Editing a minibinder against the ribonuclease P protein component

The target is the ribonuclease P protein component from Eubacteriales.

Target sequence: MNKAYRLRKNREFQYVYRRGKSSATAHMVLIVAKRRDKGIKIGFSISKKIGCAVVRNRIKRQMREAVRVEIPRIKPGHTLIFVARAPITKMNFGGLQKDMVYLMKRTKVWMEEP

Starting binder sequence: MFKIDRDNLGKSNEMLLEVEGERYVVNVIIESFIEDSDEAVLLVEIFRIEEDGEKFVTAMAFIAESAEEVERITREKLSEFLQ

Predicted structure:
């Protein structure tokens, strides 16, 4: 995923957790908040409860790759945080991507056309 | 009632809620702490208590600094979800 899309600032994470709207599947939570600019920022949260560092890094890598191909369909001016739930460890890549798209549709930040 | 402190980072805690006549088990996971703060990011998972077990309803994440605040926010958001 291009680093221009990475959510980096603690202040921005906190804003999303405080003001964002949540939707969930069995495998993850998506929290979405509007931005003042037209940019897109995407963050990931993977609790230490889910597994060791190797497992968490694998899940983070998979989530980044799954969302990367959908970035053109994400409505500009939004910050997204994907929070992993424990059942995510049993997902394959296709299922993970399907969950992300479903959640983006439910939170009204997914566009059928780029 | 559980406590939000660094000794519980990454641990699961349960609470029971009753909302609109239904009973729920709420699993609370402390995901991380806000830098130089007593506030934490919580992952909250909600299951309805049924005769044959617990059924996943929804999950959410938010910031709180006490178990009482977690309960209050969870009640509010669960009530909204059920509408």
């Amino acid at each position: 995923m291009n680093k221009a899309y990475r959510l980096r600032k603690n202040r921005e994470f906190q804003y999303v957790y405080r003001r964002g709207k949540s939707s969930a599947t069995a495998h993850m939570v998506l929290i979405v908040a509007k931005r003042r600019d037209k940019g897109i920022k995407i963050g990931f949260s993977i609790s230490k409860k889910i597994g060791c560092a190797v497992v968490r890094n694998r899940i983070k890598r998979q989530m980044r790759e799954a969302v990367r191909v959908e970035i053109p369909r994400i409505k500009p001016g939004h910050t997204l945080i994907f929070v992993a739930r424990a059942p995510i460890t049993k997902m394959n890549f296709g299922g993970l991507q399907k969950d992300m798209v479903y959640l983006m549709k439910r939170t009204k930040v997914w566009m059928e056309e780029p | 009632m559980f406590k939000i402190d660094r000794d519980n980072l990454g641990k699961s805690n349960e609470m029971l809620l009753e909302v609109e006549g239904e009973r729920y088990v709420v699993n609370v996971i402390i995901e991380s702490f806000i830098e130089d703060s007593d506030e934490a990011v919580l992952l909250v998972e909600i299951f309805r208590i049924e005769e044959d077990g617990e059924k996943f309803v929804t999950a959410m994440a938010f910031i709180a600094e006490s178990a009482e605040e977690v309960e209050r926010i969870t009640r509010e958001k669960l009530s909204e979800f059920l509408q």

All structures and binding effects here are computed rather than measured, and the predictions may be mistaken.

The first candidate carries I34H, M60K and I63L, and is predicted to bind far more weakly than the starting design, which remains the reference. Loop residue 34 still rests on target Q14. In strand 4, residue 60 still grazes target S22 and V29, and L63 covers target Q14, Y17 and R18 as isoleucine does. The losses appear elsewhere: binder E31 gives up its hydrogen bond to target S45, and binder L43 leaves target V83. The new side chains may subtly change how the sheet sits, but none can be blamed alone.

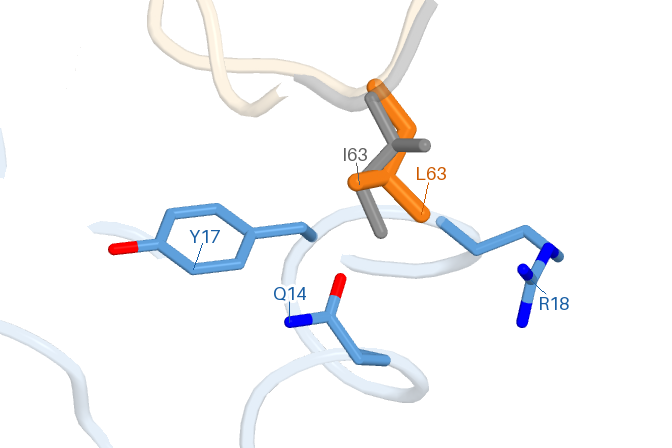
Close-up of I63L, with the old side chain in gray, the new one in orange, and target Q14, Y17 and R18 in blue. These views use one predicted model apiece and draw its polar contacts as dashes; the text follows the consensus of the predictions, so the two can differ.

The predicted grip of the candidate with E39M, E45D and F56L loosens sharply. In a loop, M39 replaces a salt bridge to target R18 with simple packing. In strand 3, the shorter D45 keeps its salt bridge to target R85 but stops lying against it. In strand 4, L56 loses the aromatic ring's contacts with target T25, A26 and R85. New hydrogen bonds to target S47 and S22 apparently cannot compensate, especially as binder S12 and I29 release target K49 and binder A61 leaves target Y17.

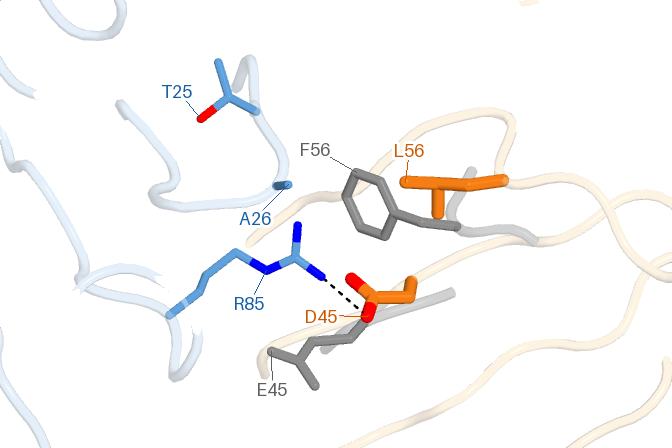
F56L and E45D beside target T25, A26 and R85.

With G10K, S12E, F56Y and F62L present, the binder's hold is expected to loosen greatly. In the reference, loop residue G10 skims target S47 and K49, S12 hydrogen-bonds to that lysine, and F62 in strand 4 brushes target Y17. The candidate has no reliable placement, so its contacts cannot explain the result. A new lysine near target K49 could be repelled, though the edits are not separated.

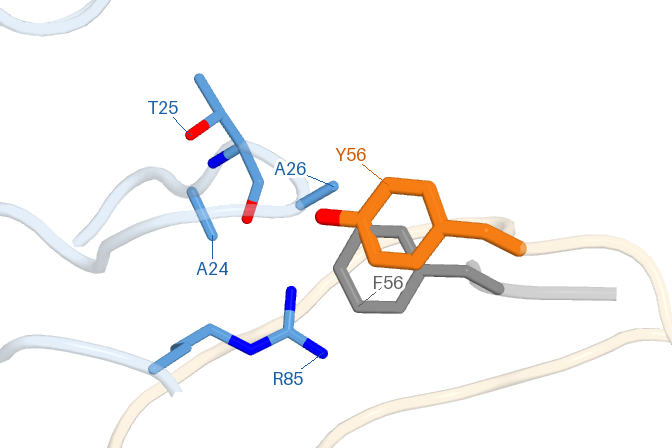
F56Y with target A24, T25, A26 and R85.

Next is the binder carrying I34N, E45D, A59F and A61Q, which is predicted to underperform the reference by a wide margin. Its bound arrangement is uncertain. Both alanines belong to strand 4, where A59 lies just within reach of target A24, V29 and R85, and A61 nestles against target Y17 and I31. Larger side chains may prevent this close approach, although the changes at 34 and 45 could also contribute.

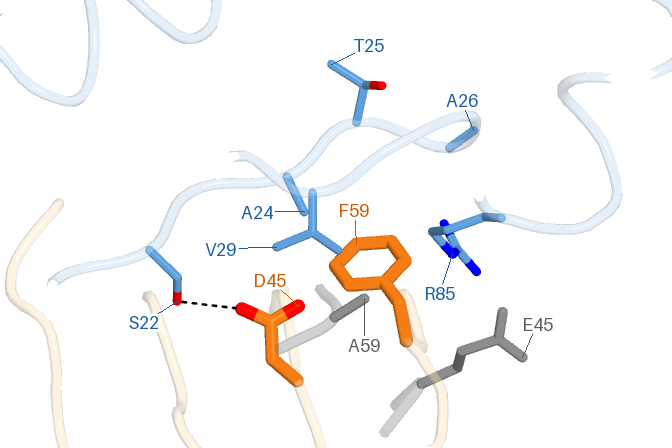
A59F and E45D among target S22, A24, T25, A26, V29 and R85.

The modelled grip of the S12A, I34G, E39D and I63M candidate loosens. Without a hydroxyl, A12 leans on target K49 but no longer hydrogen-bonds to it. Without a side chain, G34 only skims target N10 and Q14. D39 retains the salt bridge to target R18, and M63 keeps all the isoleucine's partners. The thinner loop contacts at 12 and 34 are a plausible cause, but neither is tested alone.

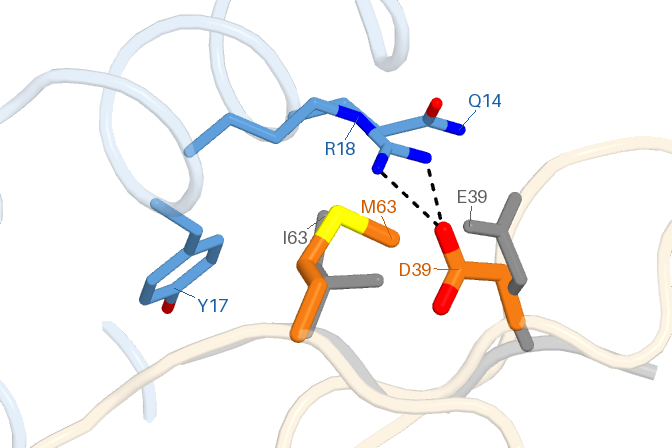
I63M and E39D next to target Q14, Y17 and R18.

Once E31K is present, the binder's hold is predicted to loosen. In strand 2, E31 hydrogen-bonds to target S45 and lies against target S47. The lysine still bonds to S45 but packs against target V83 instead. Beyond that exchange, the edit reverses a charge on a surface facing target K49 and R85, and a positive side chain probably suits this basic neighborhood less well.

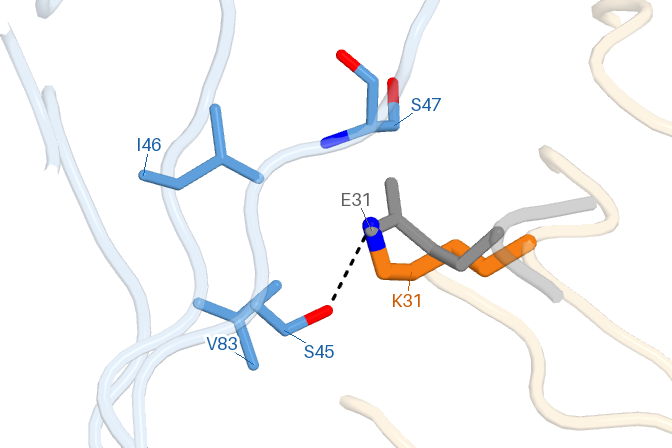
E31K with target S45, I46, S47 and V83.

Here the binder carries G10N, and it is predicted to outperform the reference in binding the target. Glycine offers only a glancing touch to target S47 and K49, whereas asparagine reaches out from the loop to hydrogen-bond with target S47. As the only edit, it earns the credit, most likely through that bond. G10N is carried forward, and this candidate becomes the reference.

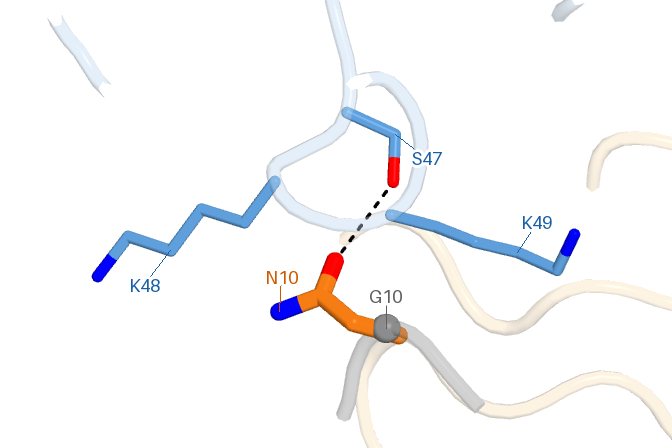
G10N near target S47, K48 and K49.

The computed grip of the F56V candidate loosens drastically. Phenylalanine spans target T25, A26 and R85, while the short, branched valine finds no lasting partner. Binder N10 also loses its bond to target S47, and L43 leaves target V83. Binder E31 trades packing for a hydrogen bond at target S47, and A59 settles against target R85, without rescuing the candidate. Since leucine also loses contact at 56, the ring's reach and flat face appear important.

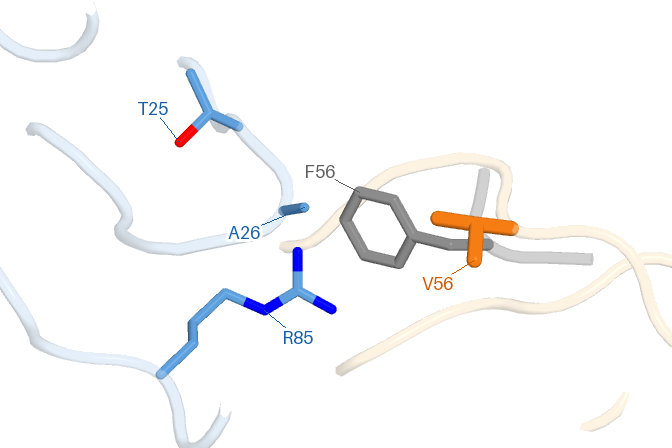
F56V facing target T25, A26 and R85.

With I29Y, E31Y, E35Q and A59S in place, the binder's hold is expected to be far looser. No dependable complex emerges, so only the old contacts offer clues. In strand 2, I29 rests on target K49 and E31 engages target S45 and S47, while loop residue E35 grazes target N10. Neighboring tyrosines might crowd the strand, and removing both glutamates may reduce attraction to a basic target.

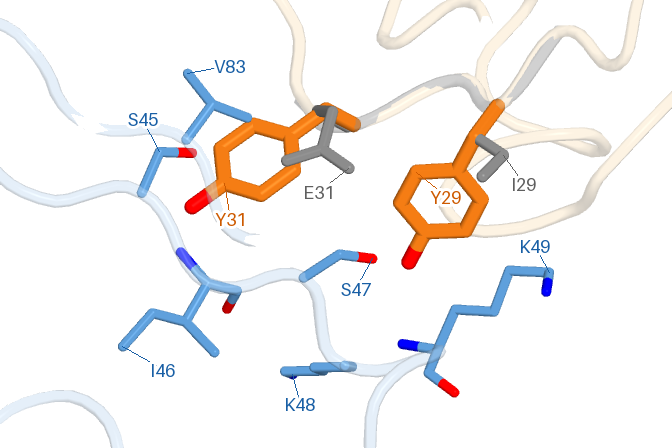
E31Y and I29Y, laid onto the earlier design's pose, with target S45, I46, S47, K48, K49 and V83.

This candidate carries S12N, V41T and K77R, and is predicted to bind better than the reference. N12 preserves the hydrogen bond to target K49. In strand 3, T41 sits against target Y17 as valine does, with a similar shape and an added hydroxyl. In the helix, R77 just reaches target S22, where lysine has no persistent contact. Binder E31 gains a hydrogen bond to target Y17, while L43 leaves target V83. A better polar fit around that tyrosine may help, but the credit cannot be divided. All three edits enter the new reference.

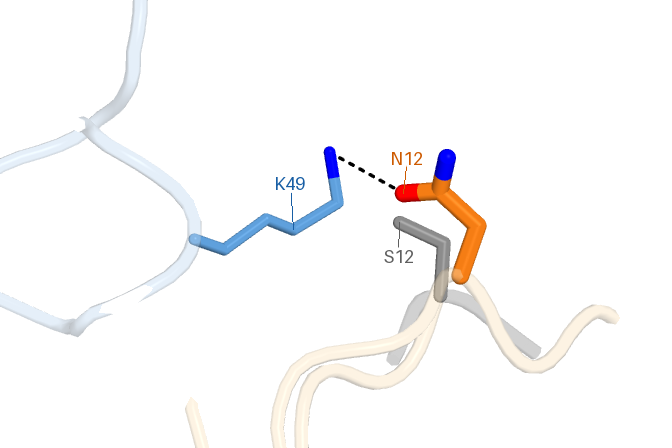
S12N beside target K49.

The predicted grip of the N10Q, T41I and A59V candidate loosens greatly. Each edit enlarges a side chain at the interface: binder N10 now bonds to target S47 and lies along K48 and K49, T41 meets target Y17, and A59 skirts target A24, V29 and R85. The added bulk could spoil a close fit, but the candidate's placement is too uncertain to show where.

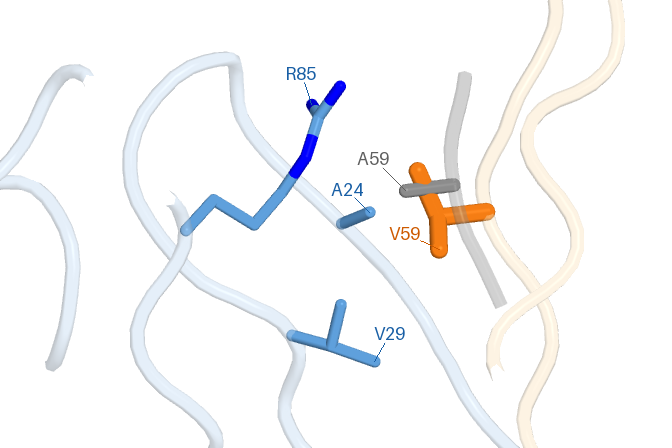
A59V with target A24, V29 and R85.

When E45Q is present, the binder's hold is predicted to loosen severely, and no trustworthy bound structure remains. Binder E45 both lies against target R85 and forms a salt bridge with it. Glutamine has nearly the same size and shape but no charge, so this single edit points to the charge pair as an anchor of the interface.

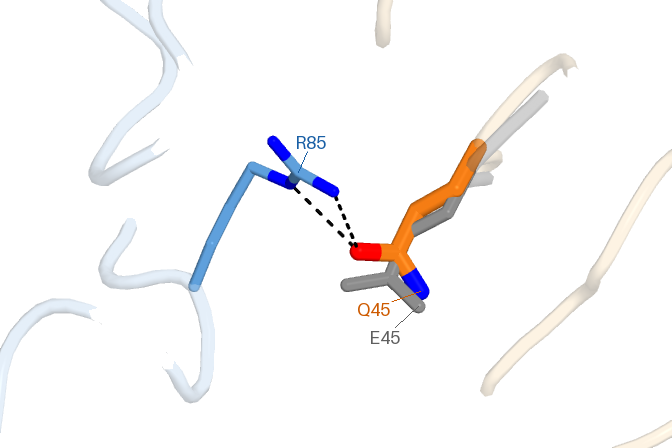
E45Q opposite target R85.

The binder carrying N10W, E39Y and T41I falls far short of the reference in predicted binding. W10 leans on target K48 and uses its backbone to bond with target K49, but the asparagine's bond to target S47 is gone. Y39 loses the salt bridge to target R18 and finds no replacement, while I41 still meets target Y17. Binder E31 exchanges its bonds to target Y17 and S45 for one to S47. The lost polar contacts probably outweigh what the larger side chains supply.

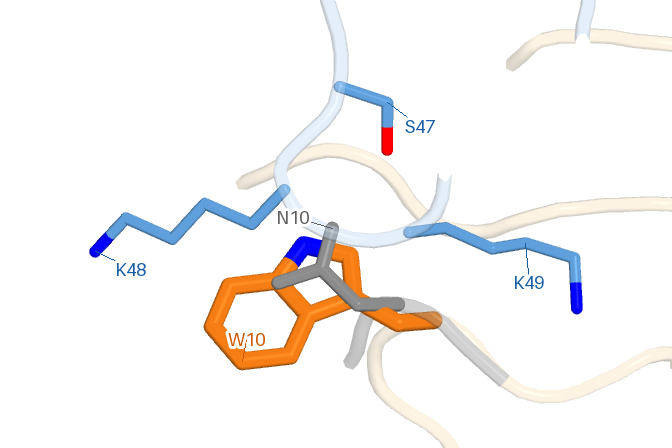
N10W alongside target S47, K48 and K49.

The modelled grip of the K11E, E39A, L43Q and E45K candidate loosens sharply, and its position on the target is unresolved. Loop residue K11 only brushes target K49 in the reference, but E39 pairs with target R18, and L43 and E45 both engage target R85 from strand 3. Removing both acids and setting a lysine opposite R85 is likely unfavorable, in keeping with the E45Q result.

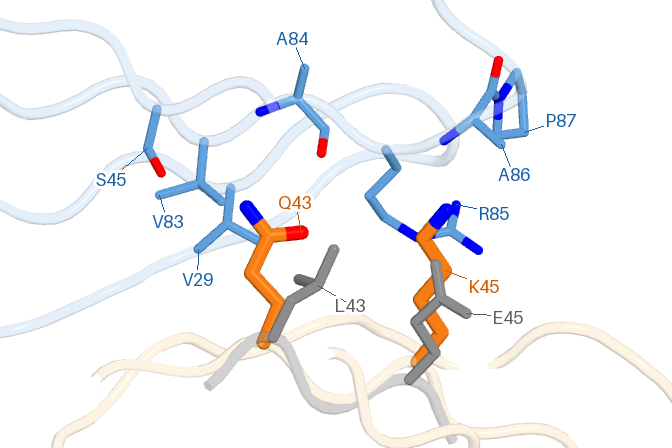
L43Q and E45K, laid onto the earlier design's pose, with target V29, S45, V83, A84, R85, A86 and P87.

With V25S, S32E, E35P and F62Y present, the binder's hold is expected to tighten. The contacts do little to explain this. Residues 25 and 32 in strand 2 have no stable target partner before or after, P35 gains only a light touch on target Q14, and Y62 grazes target Y17 as phenylalanine does. Binder E31 even loses its bond to target Y17. Proline might steady its loop, but that is conjecture. All four edits pass into the new reference.

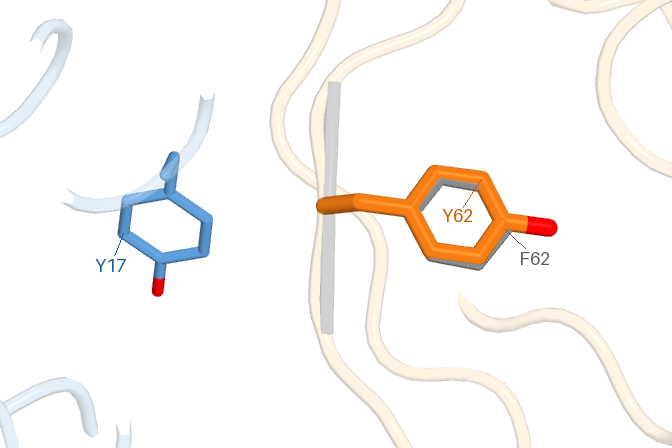
F62Y near target Y17.

Here the binder carries I29T, and it roughly matches the reference in predicted binding. Threonine keeps the packing against target K49 and adds a hydrogen bond to it. That bond may only repay the cost of shedding water and losing some nonpolar surface. The reference keeps I29.

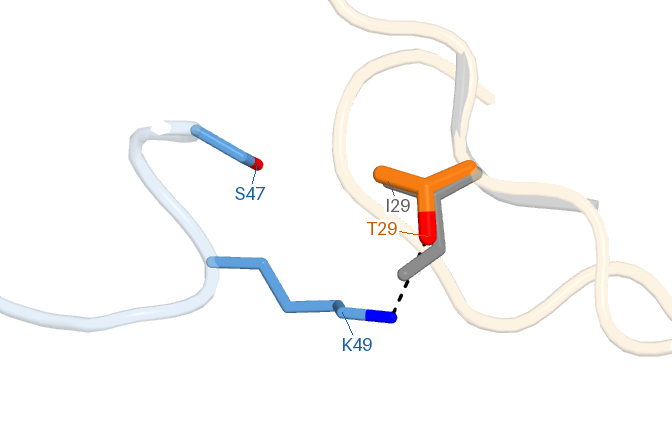
I29T with target S47 and K49.

The computed grip of the E31N, L42V and A59L candidate loosens greatly, leaving no credible arrangement to inspect. E31N shortens and neutralizes the side chain that meets target S45 and S47, while L42 in strand 3 has only marginal contact with target Y17 to lose. A59L again adds bulk where strand 4 approaches the target. Lost charge and crowding are both possible causes.

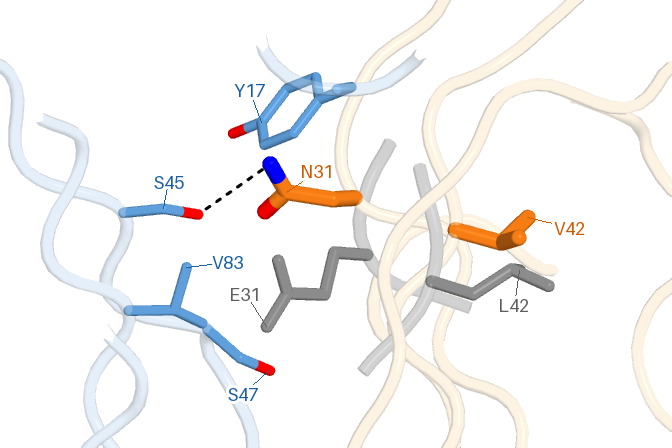
E31N and L42V with target Y17, S45, S47 and V83.

With K11M, I29R, E39P and L42V in place, the binder's hold is predicted to be far looser. M11 still skims target K49, but R29 gives up the isoleucine's packing there, perhaps through charge repulsion. P39 cannot form the salt bridge to target R18, and V42 loses its faint contact with target Y17. The binder shifts, bringing its F33 against target Y17 and S45. Meanwhile, binder N10 and E31 lose their bonds to target S47 and S45, and F56 slips off target A26.

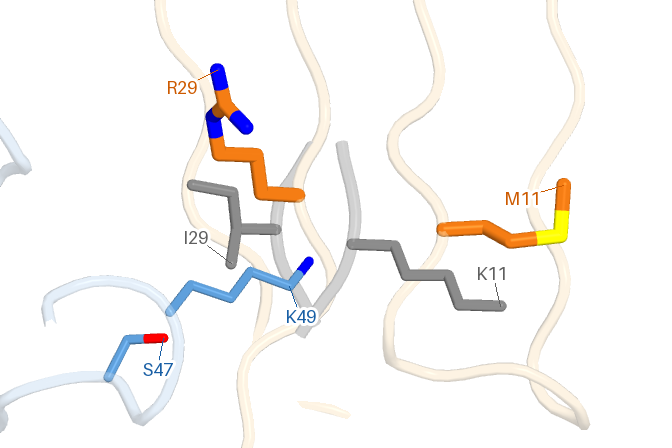
I29R and K11M beside target S47 and K49.

This candidate carries L43F, F56V, A59I and Y62W, and is predicted to bind far less well than the reference. It cannot be placed on the target with any assurance. Binder L43, F56 and A59 all border target R85 in the reference, so the edits reshape much of that arginine's surroundings, while residue 62 grows near target Y17. F56V is already costly alone, which leaves the share of the other edits unknown.

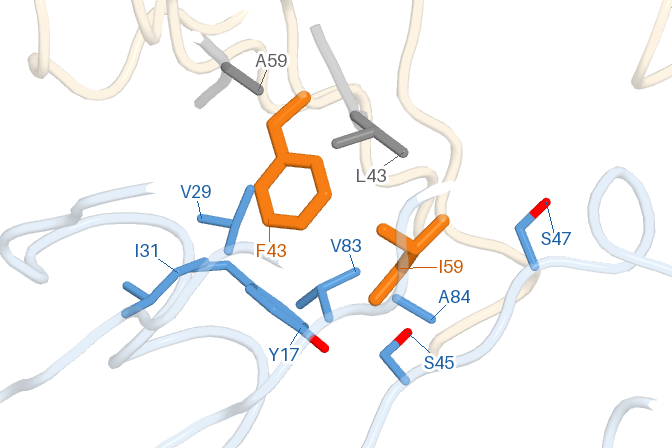
L43F and A59I, laid onto the earlier design's pose, with target Y17, V29, I31, S45, S47, V83 and A84.

The best design overall carries G10N, S12N, V25S, S32E, E35P, V41T, F62Y and K77R. It is predicted to bind far better than the starting design, and its interface is modelled with confidence.

Final binder sequence: MFKIDRDNLNKNNEMLLEVEGERYSVNVIIEEFIPDSDEATLLVEIFRIEEDGEKFVTAMAYIAESAEEVERITRERLSEFLQ

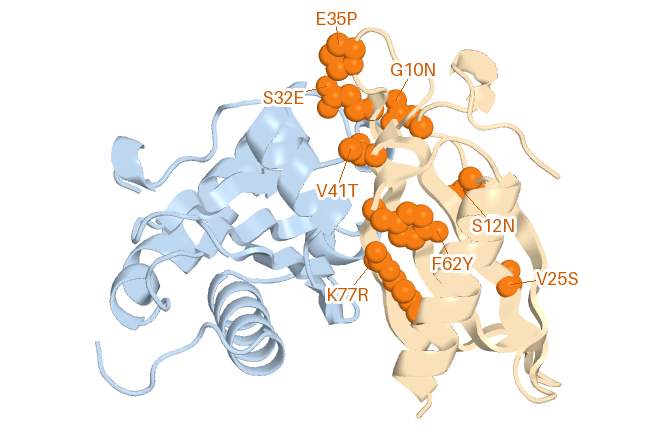
The whole final complex, with the target in pale blue, the binder in pale orange, and side chains that differ from the start as orange spheres.

The predictions favor a binder that surrounds target R85 with a glutamate at 45, a leucine at 43 and a phenylalanine at 56, whose ring also covers target T25 and A26. Single edits give the clearest support for the charge at 45 and the ring at 56. They also favor glutamate over lysine at 31, facing target S45 and S47, and asparagine over glycine at 10, bonding to target S47.

On less direct evidence, the predictions favor an acid at binder position 39 for target R18 and a small hydrogen-bonding side chain at 12 for target K49, against which either isoleucine or threonine serves at 29. Binder I34, T41, A61 and I63 supply packing around target Q14, Y17 and R18. Position 59 appears best left as alanine: every replacement, even serine, accompanies a large predicted loss, though always alongside other edits.

The changes to avoid are neutralizing or reversing the acids at 31, 39 and 45, shrinking residue 56, and probably adding bulk where the binder's sheet lies close to the target. An extra hydrogen bond does not by itself guarantee stronger predicted binding.